Edits to a minibinder against cellular retinoic acid-binding protein 1

The site on cellular retinoic acid-binding protein 1 posed a problem of mixed chemistry. A short helix and its neighbouring loops exposed nonpolar side chains, which favour burial, close to polar groups and lysines, which need water or a hydrogen-bonding partner. An 87-residue minibinder had to accommodate both. All structures and effects described here were predicted, and none comes from a binding measurement.

Target sequence: MVDAFCATWKLVDSENFDEYMKALGVGFATRQVGNVTKPTVIISQEGDKVVIRTQSTFKNTEIAFKLGEEFDEATADDRNCKSTVTLEEDKLVHVQKWDGKETKFVREIKDGKLIMNLTFEDIHAVRTYEKA

Starting binder sequence: EDRLTVAAARDEDDEIVYLALELRGEDGDVLFEAFLEFVIDDEDYEERVDEFLDEVKDHLSEDVREVVKSFFLKQYNKKFYLAEIAV

In the starting model, the binder's sheet lay against the target helix. Binder Thr5 and Ala20 met target Ala29, Ala9 met Val33, and Tyr18 met Val36. Binder Glu22, Glu33 and Phe35 surrounded target Phe28, with Glu22 hydrogen-bonded to its backbone and Phe35 also reaching Gln32. Binder Phe80 rested on target Val33, Thr57 and Phe58, and binder Glu12 formed a salt bridge with target Lys10. Each mutant was made from the current lead, initially this design, and compared with it. Edits always refer to the binder.

Mutant 1. A7G/F35L/L82W was predicted to impair binding. In the lead, binder Ala7 had grazed target Ala29 and Val33, Phe35 had lain against Phe28 and Gln32, and Leu82 had just reached Thr30. The mutant could not be placed reliably, so its contacts were unknown. Glycine tends to weaken a strand and tryptophan needs room, but the three edits could not be separated.

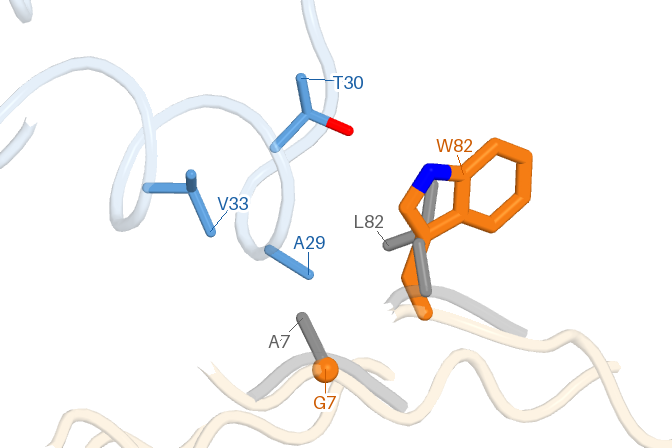
L82W and A7G, laid onto the earlier pose near target Ala29, Thr30 and Val33, with old side chains gray, new ones orange and target residues blue. Here and below, any dashes link polar atoms that lie close in one sampled model; the text goes by what most predictions agree on, which may be fewer bonds.

Mutant 2. With E22Q/A34M, the modelled interface deteriorated and no dependable pose emerged. Binder Glu22, on the second strand, had hydrogen-bonded to the backbone of target Phe28, whereas Ala34 had only brushed that residue. A neutral amide accepts hydrogen bonds less strongly than a carboxylate, which may have mattered, although the larger methionine could also have contributed.

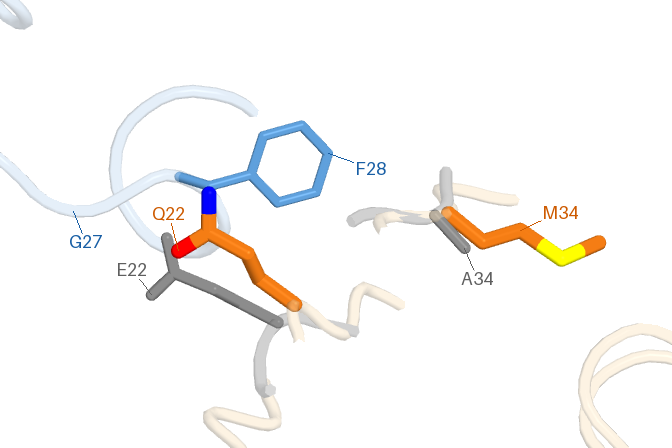
E22Q and A34M beside target Gly27 and Phe28.

Mutant 3. Y18D/K79M was less likely to bind, by the model. Binder Tyr18 had covered target Val36, and Lys79, in a loop, had made slight contact with target Thr57. The mutant's position was uncertain. Aspartate would plausibly be a poor neighbour for valine, being short, charged and costly to remove from water.

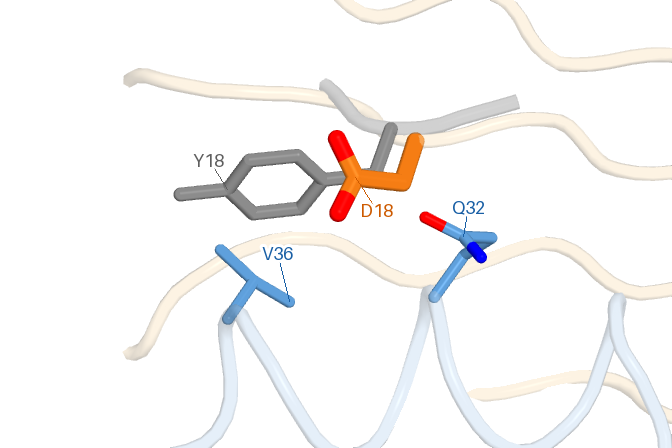
Y18D near target Gln32 and Val36.

Mutant 4. A7S/E12D/E33L was predicted to be harmful. The edits put a hydroxyl near target Ala29 and Val33, shortened the binder loop residue that had paired with target Lys10, and removed a charge beside target Phe28. Aspartate might have fallen short of the lysine, but without a trustworthy pose this remained a guess.

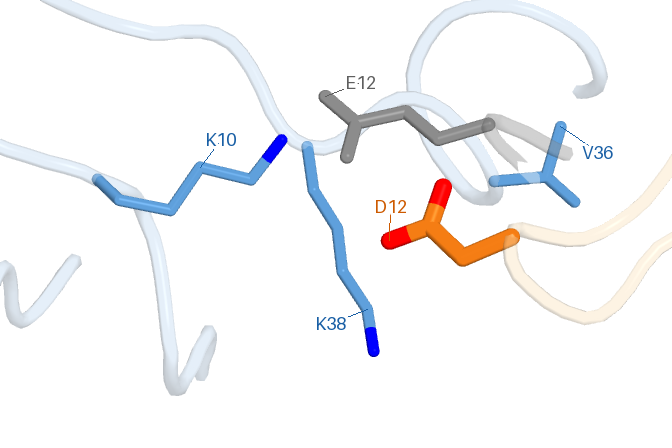
E12D with target Lys10, Val36 and Lys38.

Mutant 5. Y18W/K79S left predicted binding about the same, and the lead was retained. Tryptophan preserved an aromatic ring where binder Tyr18 had met target Val36, while serine replaced a lysine that had scarcely reached target Thr57. Both seemed tolerable, though the model gave no firm placement in which to check their contacts.

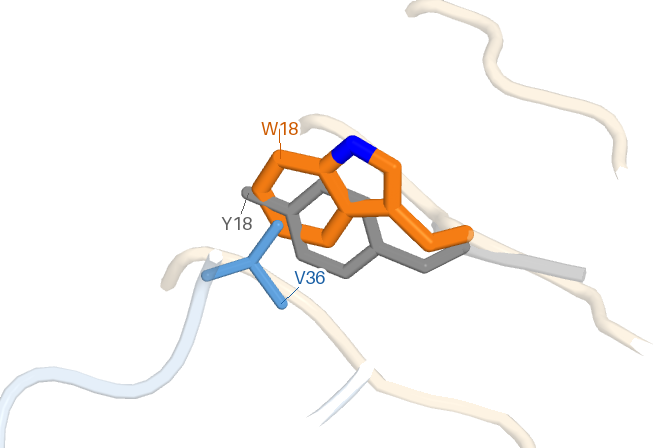
Y18W next to target Val36.

Mutant 6. The modelled interface deteriorated with E12Q/F35E/F80L, and the pose was unresolved. Binder position 12 lost the charge that had paired with target Lys10, and position 35 brought a carboxylate to where a ring had met target Phe28. Leucine also replaced the ring against target Val33, Thr57 and Phe58. Any of these might have accounted for the decline.

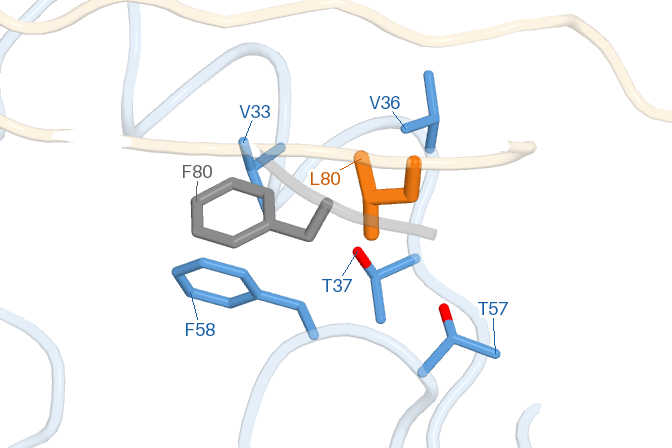
F80L among target Val33, Val36, Thr37, Thr57 and Phe58.

Mutant 7. A7G/A9S was predicted to impair binding. Both alanines lay on the binder's first strand, with Ala7 lightly touching target Ala29 and Val33, and Ala9 resting on Val33. No reliable arrangement was found for the mutant. Deleting one methyl group and making the other polar probably offered a poorer surface to this nonpolar face of the helix.

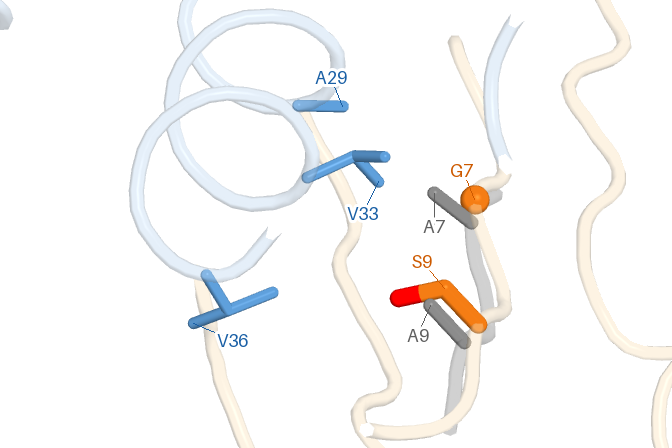
A9S and A7G facing target Ala29, Val33 and Val36.

Mutant 8. By the model, A20K/F80E was less likely to bind. Binder Ala20 had sat against target Ala29, and Phe80 against Val33, Thr57 and Phe58. The new contacts could not be established, but both edits put charges into largely nonpolar surroundings, and lysine may also have been too long for the alanine's space.

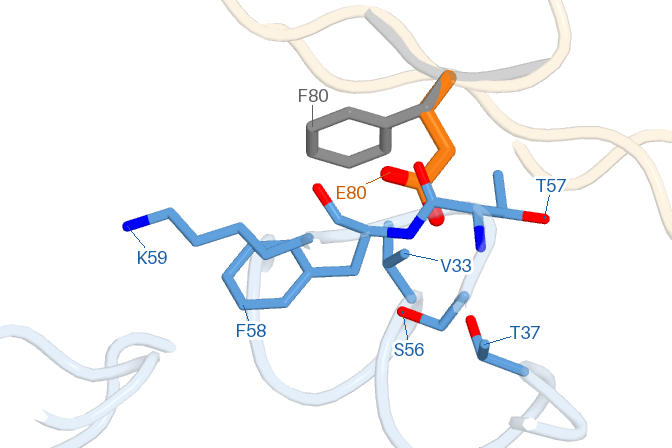
F80E, laid onto the earlier pose, near target Val33, Thr57, Phe58 and Lys59.

Mutant 9. A7I/E33Q/F80I was predicted to be harmful, and its placement was doubtful. Isoleucine added bulk where binder Ala7 had skimmed target Ala29 and Val33, glutamine removed a charge beside target Phe28, and a second isoleucine replaced binder Phe80. Crowding at position 7 was one possible cause, though nothing isolated it.

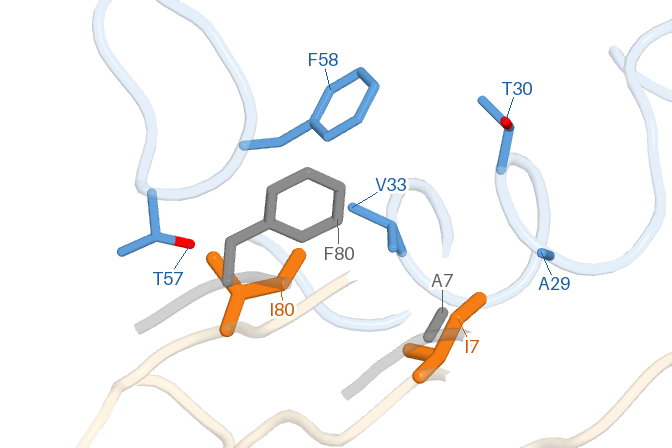
F80I and A7I with target Ala29, Thr30, Val33, Thr57 and Phe58.

Mutant 10. With E22D/K79P, the modelled interface improved greatly, and this became the current lead. Binder Glu22 had hydrogen-bonded to the backbone of target Phe28 alone; Asp22 bonded to the backbones of both Phe28 and Ala29 while still lying against Phe28. The first turn of a helix has unpaired NH groups, which a short carboxylate is well suited to cap. Binder Pro79 also settled against target Thr57, which lysine had only grazed, and may have stiffened its loop. Either edit, or both, could have supplied the gain.

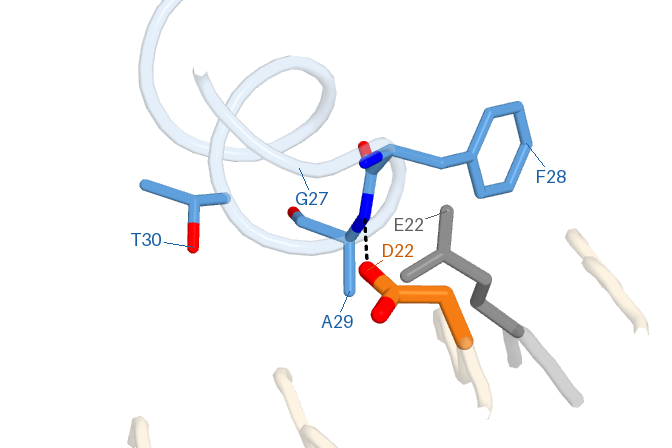
E22D beside target Gly27, Phe28, Ala29 and Thr30.

Mutant 11. R24N/F80W was predicted to be harmless but no improvement, and was not kept. Binder Asn24 gave up arginine's marginal contact with target Gly27. Trp80 met the same target residues as phenylalanine had: Val33, Thr57 and Phe58. The patch apparently accepted a larger ring without rewarding it.

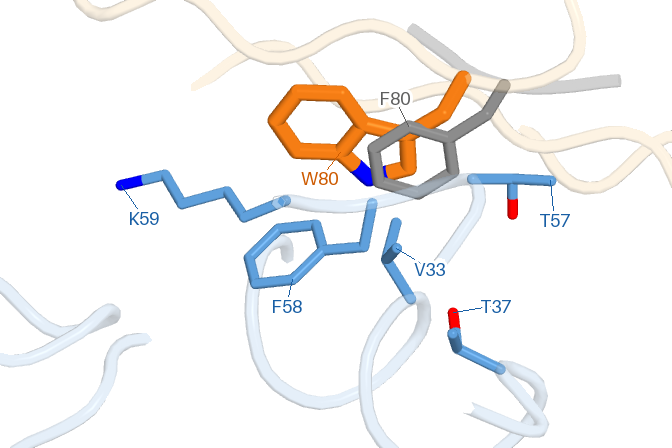
F80W among target Val33, Thr37, Thr57, Phe58 and Lys59.

Mutant 12. F35M/E55M/F80V was predicted to improve binding and became the current lead. Binder Met35 kept phenylalanine's contacts with target Phe28 and Gln32, and Val80 kept those with Val33, Thr57 and Phe58. Position 55, in the binder's helix, had no lasting target contact before or after. Binder Leu82 now rested on target Thr30. Replacing two rings may have let the sheet sit closer, but the largely unchanged contacts did not identify the responsible edit.

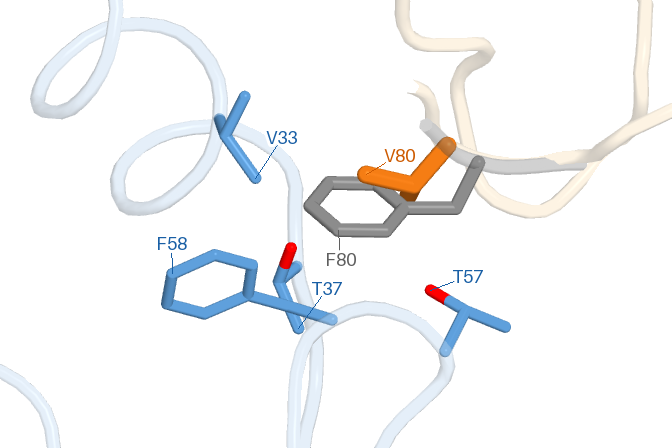
F80V with target Val33, Thr37, Thr57 and Phe58.

Mutant 13. V6A/D29K/D50N made no appreciable difference to predicted binding, so the lead stood. None of these binder positions held a steady target contact in either design. Elsewhere, binder Asp11 and Asp13 formed salt bridges with target Lys38 as Glu12 lost its contact there, and binder Arg24 came near the like-charged target Arg31. These gains and losses may have offset one another.

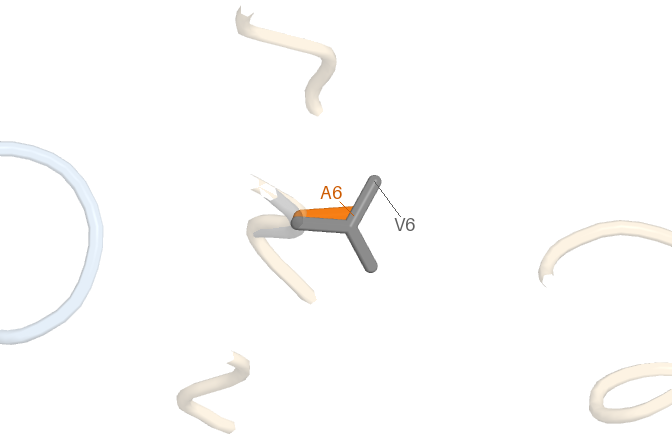
V6A, with no target residue close enough to be drawn.

Mutant 14. Y18D/A20V/P79Q was far less likely to bind, by the model, and no credible pose remained. In the lead, binder Tyr18 had met target Val36, Ala20 had fitted against Ala29 and Gln32, and Pro79 had touched Thr57. As in mutant 3, aspartate may have suited Val36 poorly. Valine could also have crowded the helix, and glutamine gave up proline's rigidity, so the cause stayed open.

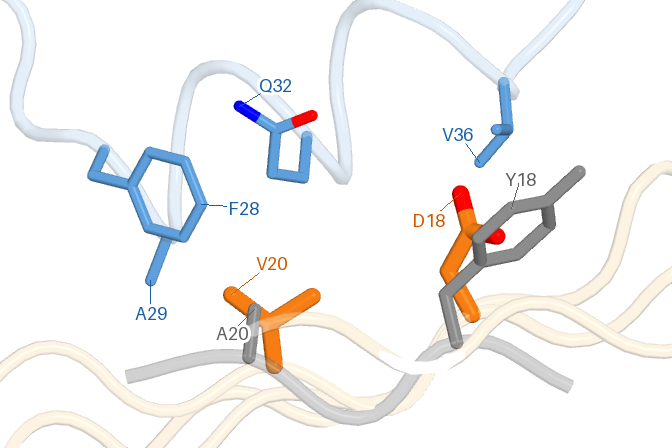
A20V and Y18D near target Phe28, Ala29, Gln32 and Val36.

Mutant 15. Y18R/A34K left the modelled interface about as good as before and was not adopted. Binder Arg18 retained tyrosine's contact with target Val36, presumably through the nonpolar stretch of its long side chain, which aspartate lacks. Lys34, like alanine, only brushed target Phe28. Binder Asp13 gained a salt bridge with target Lys38, while Glu12 lost contact with that lysine.

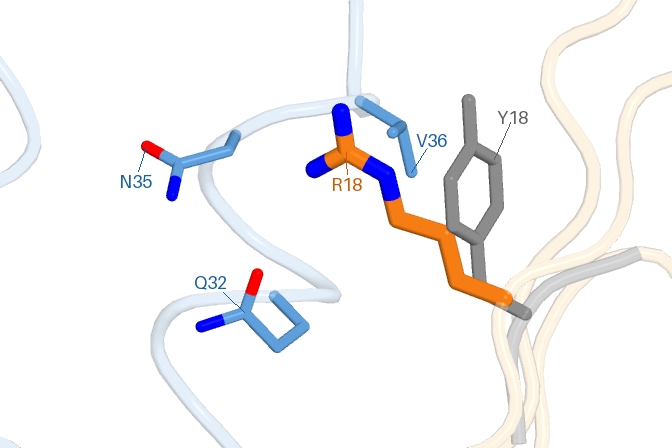
Y18R beside target Gln32, Asn35 and Val36.

Mutant 16. I16F/Y18R/R24K was predicted to be helpful and became the current lead. Binder Phe16 reached target Val36, where isoleucine had made no steady contact, and position 18 shifted from Val36 to Gln32. Lys24 remained peripheral, near target Gly25 and Gly27. Binder Glu12 gained a salt bridge with target Lys10, while Met35 lost touch with Gln32. Since Y18R had brought no gain in mutant 15, the new ring over Val36 was a plausible contributor, perhaps together with the arginine.

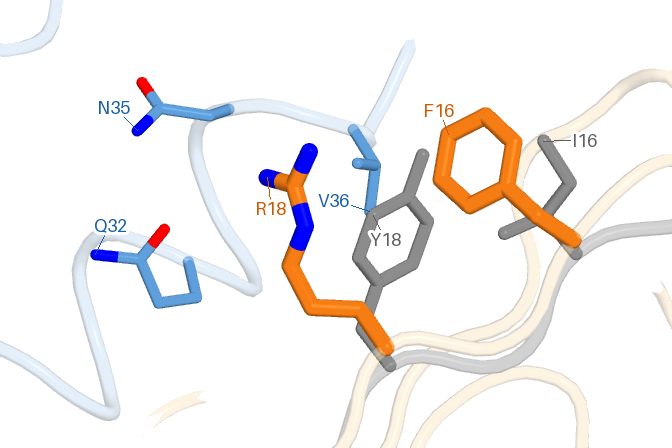
Y18R and I16F with target Gln32, Asn35 and Val36.

Mutant 17. The modelled interface deteriorated sharply with V6A/A34K/N77D, leaving no reliable pose. Binder Val6 and Asn77 had made no steady target contact, and Ala34 had only skimmed target Phe28, so the contacts did not explain the result. V6A and A34K had each been tolerated in other combinations on the previous lead. That cast suspicion on the loop edit N77D, or on the combination.

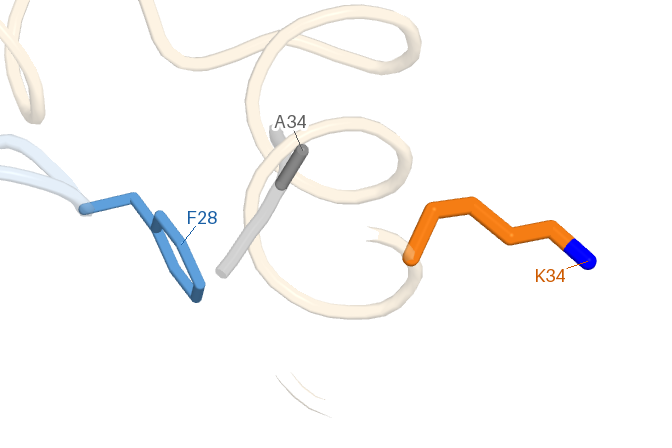
A34K, laid onto the earlier pose, near target Phe28.

Mutant 18. D29K/E43P/L82I was predicted to be neutral, and the lead was unchanged. Binder positions 29 and 43 stayed clear of the target. Ile82 kept leucine's contacts with target Thr30 and Phe58 and added Val33. Binder Met35 regained target Gln32, but the salt bridge from Glu12 to target Lys10 disappeared. Either aliphatic side chain appeared to suit position 82.

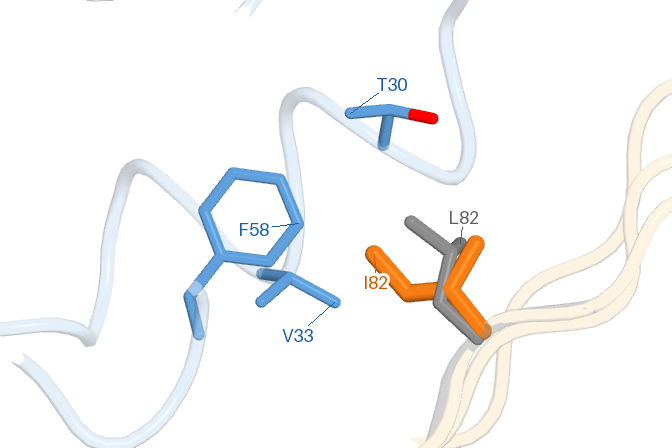
L82I against target Thr30, Val33 and Phe58.

Mutant 19. D22E/K24R was predicted to impair binding and was set aside. Binder Glu22 still touched target Phe28 but lost both of aspartate's backbone hydrogen bonds, and Arg24 lost lysine's faint contacts with target Gly25 and Gly27. The pose shifted: binder Thr5 and Ala7 moved from target Ala29 to Phe28, Ala7 also met Gln32, and Ala9 left Val33. Because Arg24 had been present in earlier leads, the extra methylene at position 22 was the likelier cause, supporting a role for aspartate in mutant 10.

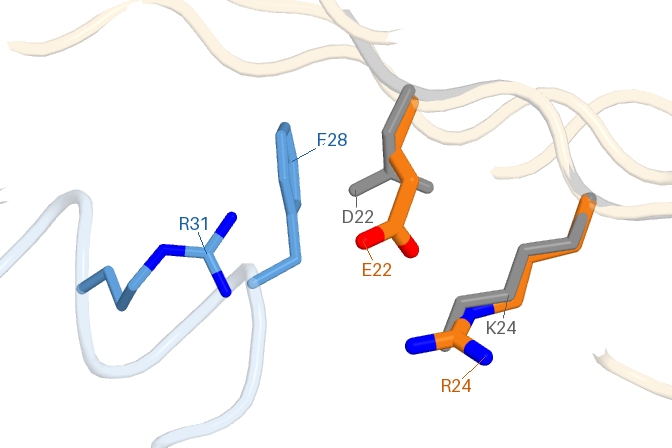
D22E and K24R near target Phe28 and Arg31, with the old binder laid onto the new pose.

The best design overall was mutant 16, which carried I16F/Y18R/E22D/R24K/F35M/E55M/K79P/F80V. It had a confidently modelled interface and was predicted to bind far better than the starting design.

Final binder sequence: EDRLTVAAARDEDDEFVRLALDLKGEDGDVLFEAMLEFVIDDEDYEERVDEFLDMVKDHLSEDVREVVKSFFLKQYNKPVYLAEIAV

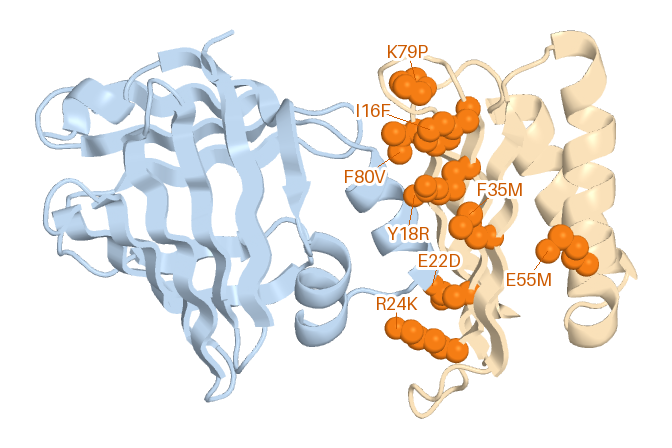
The final complex, with the target pale blue, the binder pale orange and side chains that differ from the start as orange spheres.

For this target, the predictions favoured a short carboxylate at the start of the helix and a close nonpolar fit along it. The best-supported preference was binder Asp22, hydrogen-bonded to the backbones of target Phe28 and Ala29. Small binder residues, Thr5, Ala7, Ala9 and Ala20, lined target Ala29, Gln32 and Val33, while Glu33 and Met35 flanked Phe28. An aromatic ring at binder position 16 covered target Val36, with long Arg18 beside Gln32. Binder Pro79, Val80 and Leu82 met the patch formed by target Thr30, Val33, Thr57 and Phe58, where nonpolar character seemed useful and greater size brought no evident gain. Binder Glu12 paired with target Lys10, although that bridge came and went.

The predictions argued against glutamate or glutamine at binder position 22, aspartate at 18, charges at 20 or 80, glutamate at 35, and replacing the alanines that faced the helix. N77D also warranted caution despite its lack of steady target contact. Every mutant combined several edits, so these preferences remained inferences about individual residues.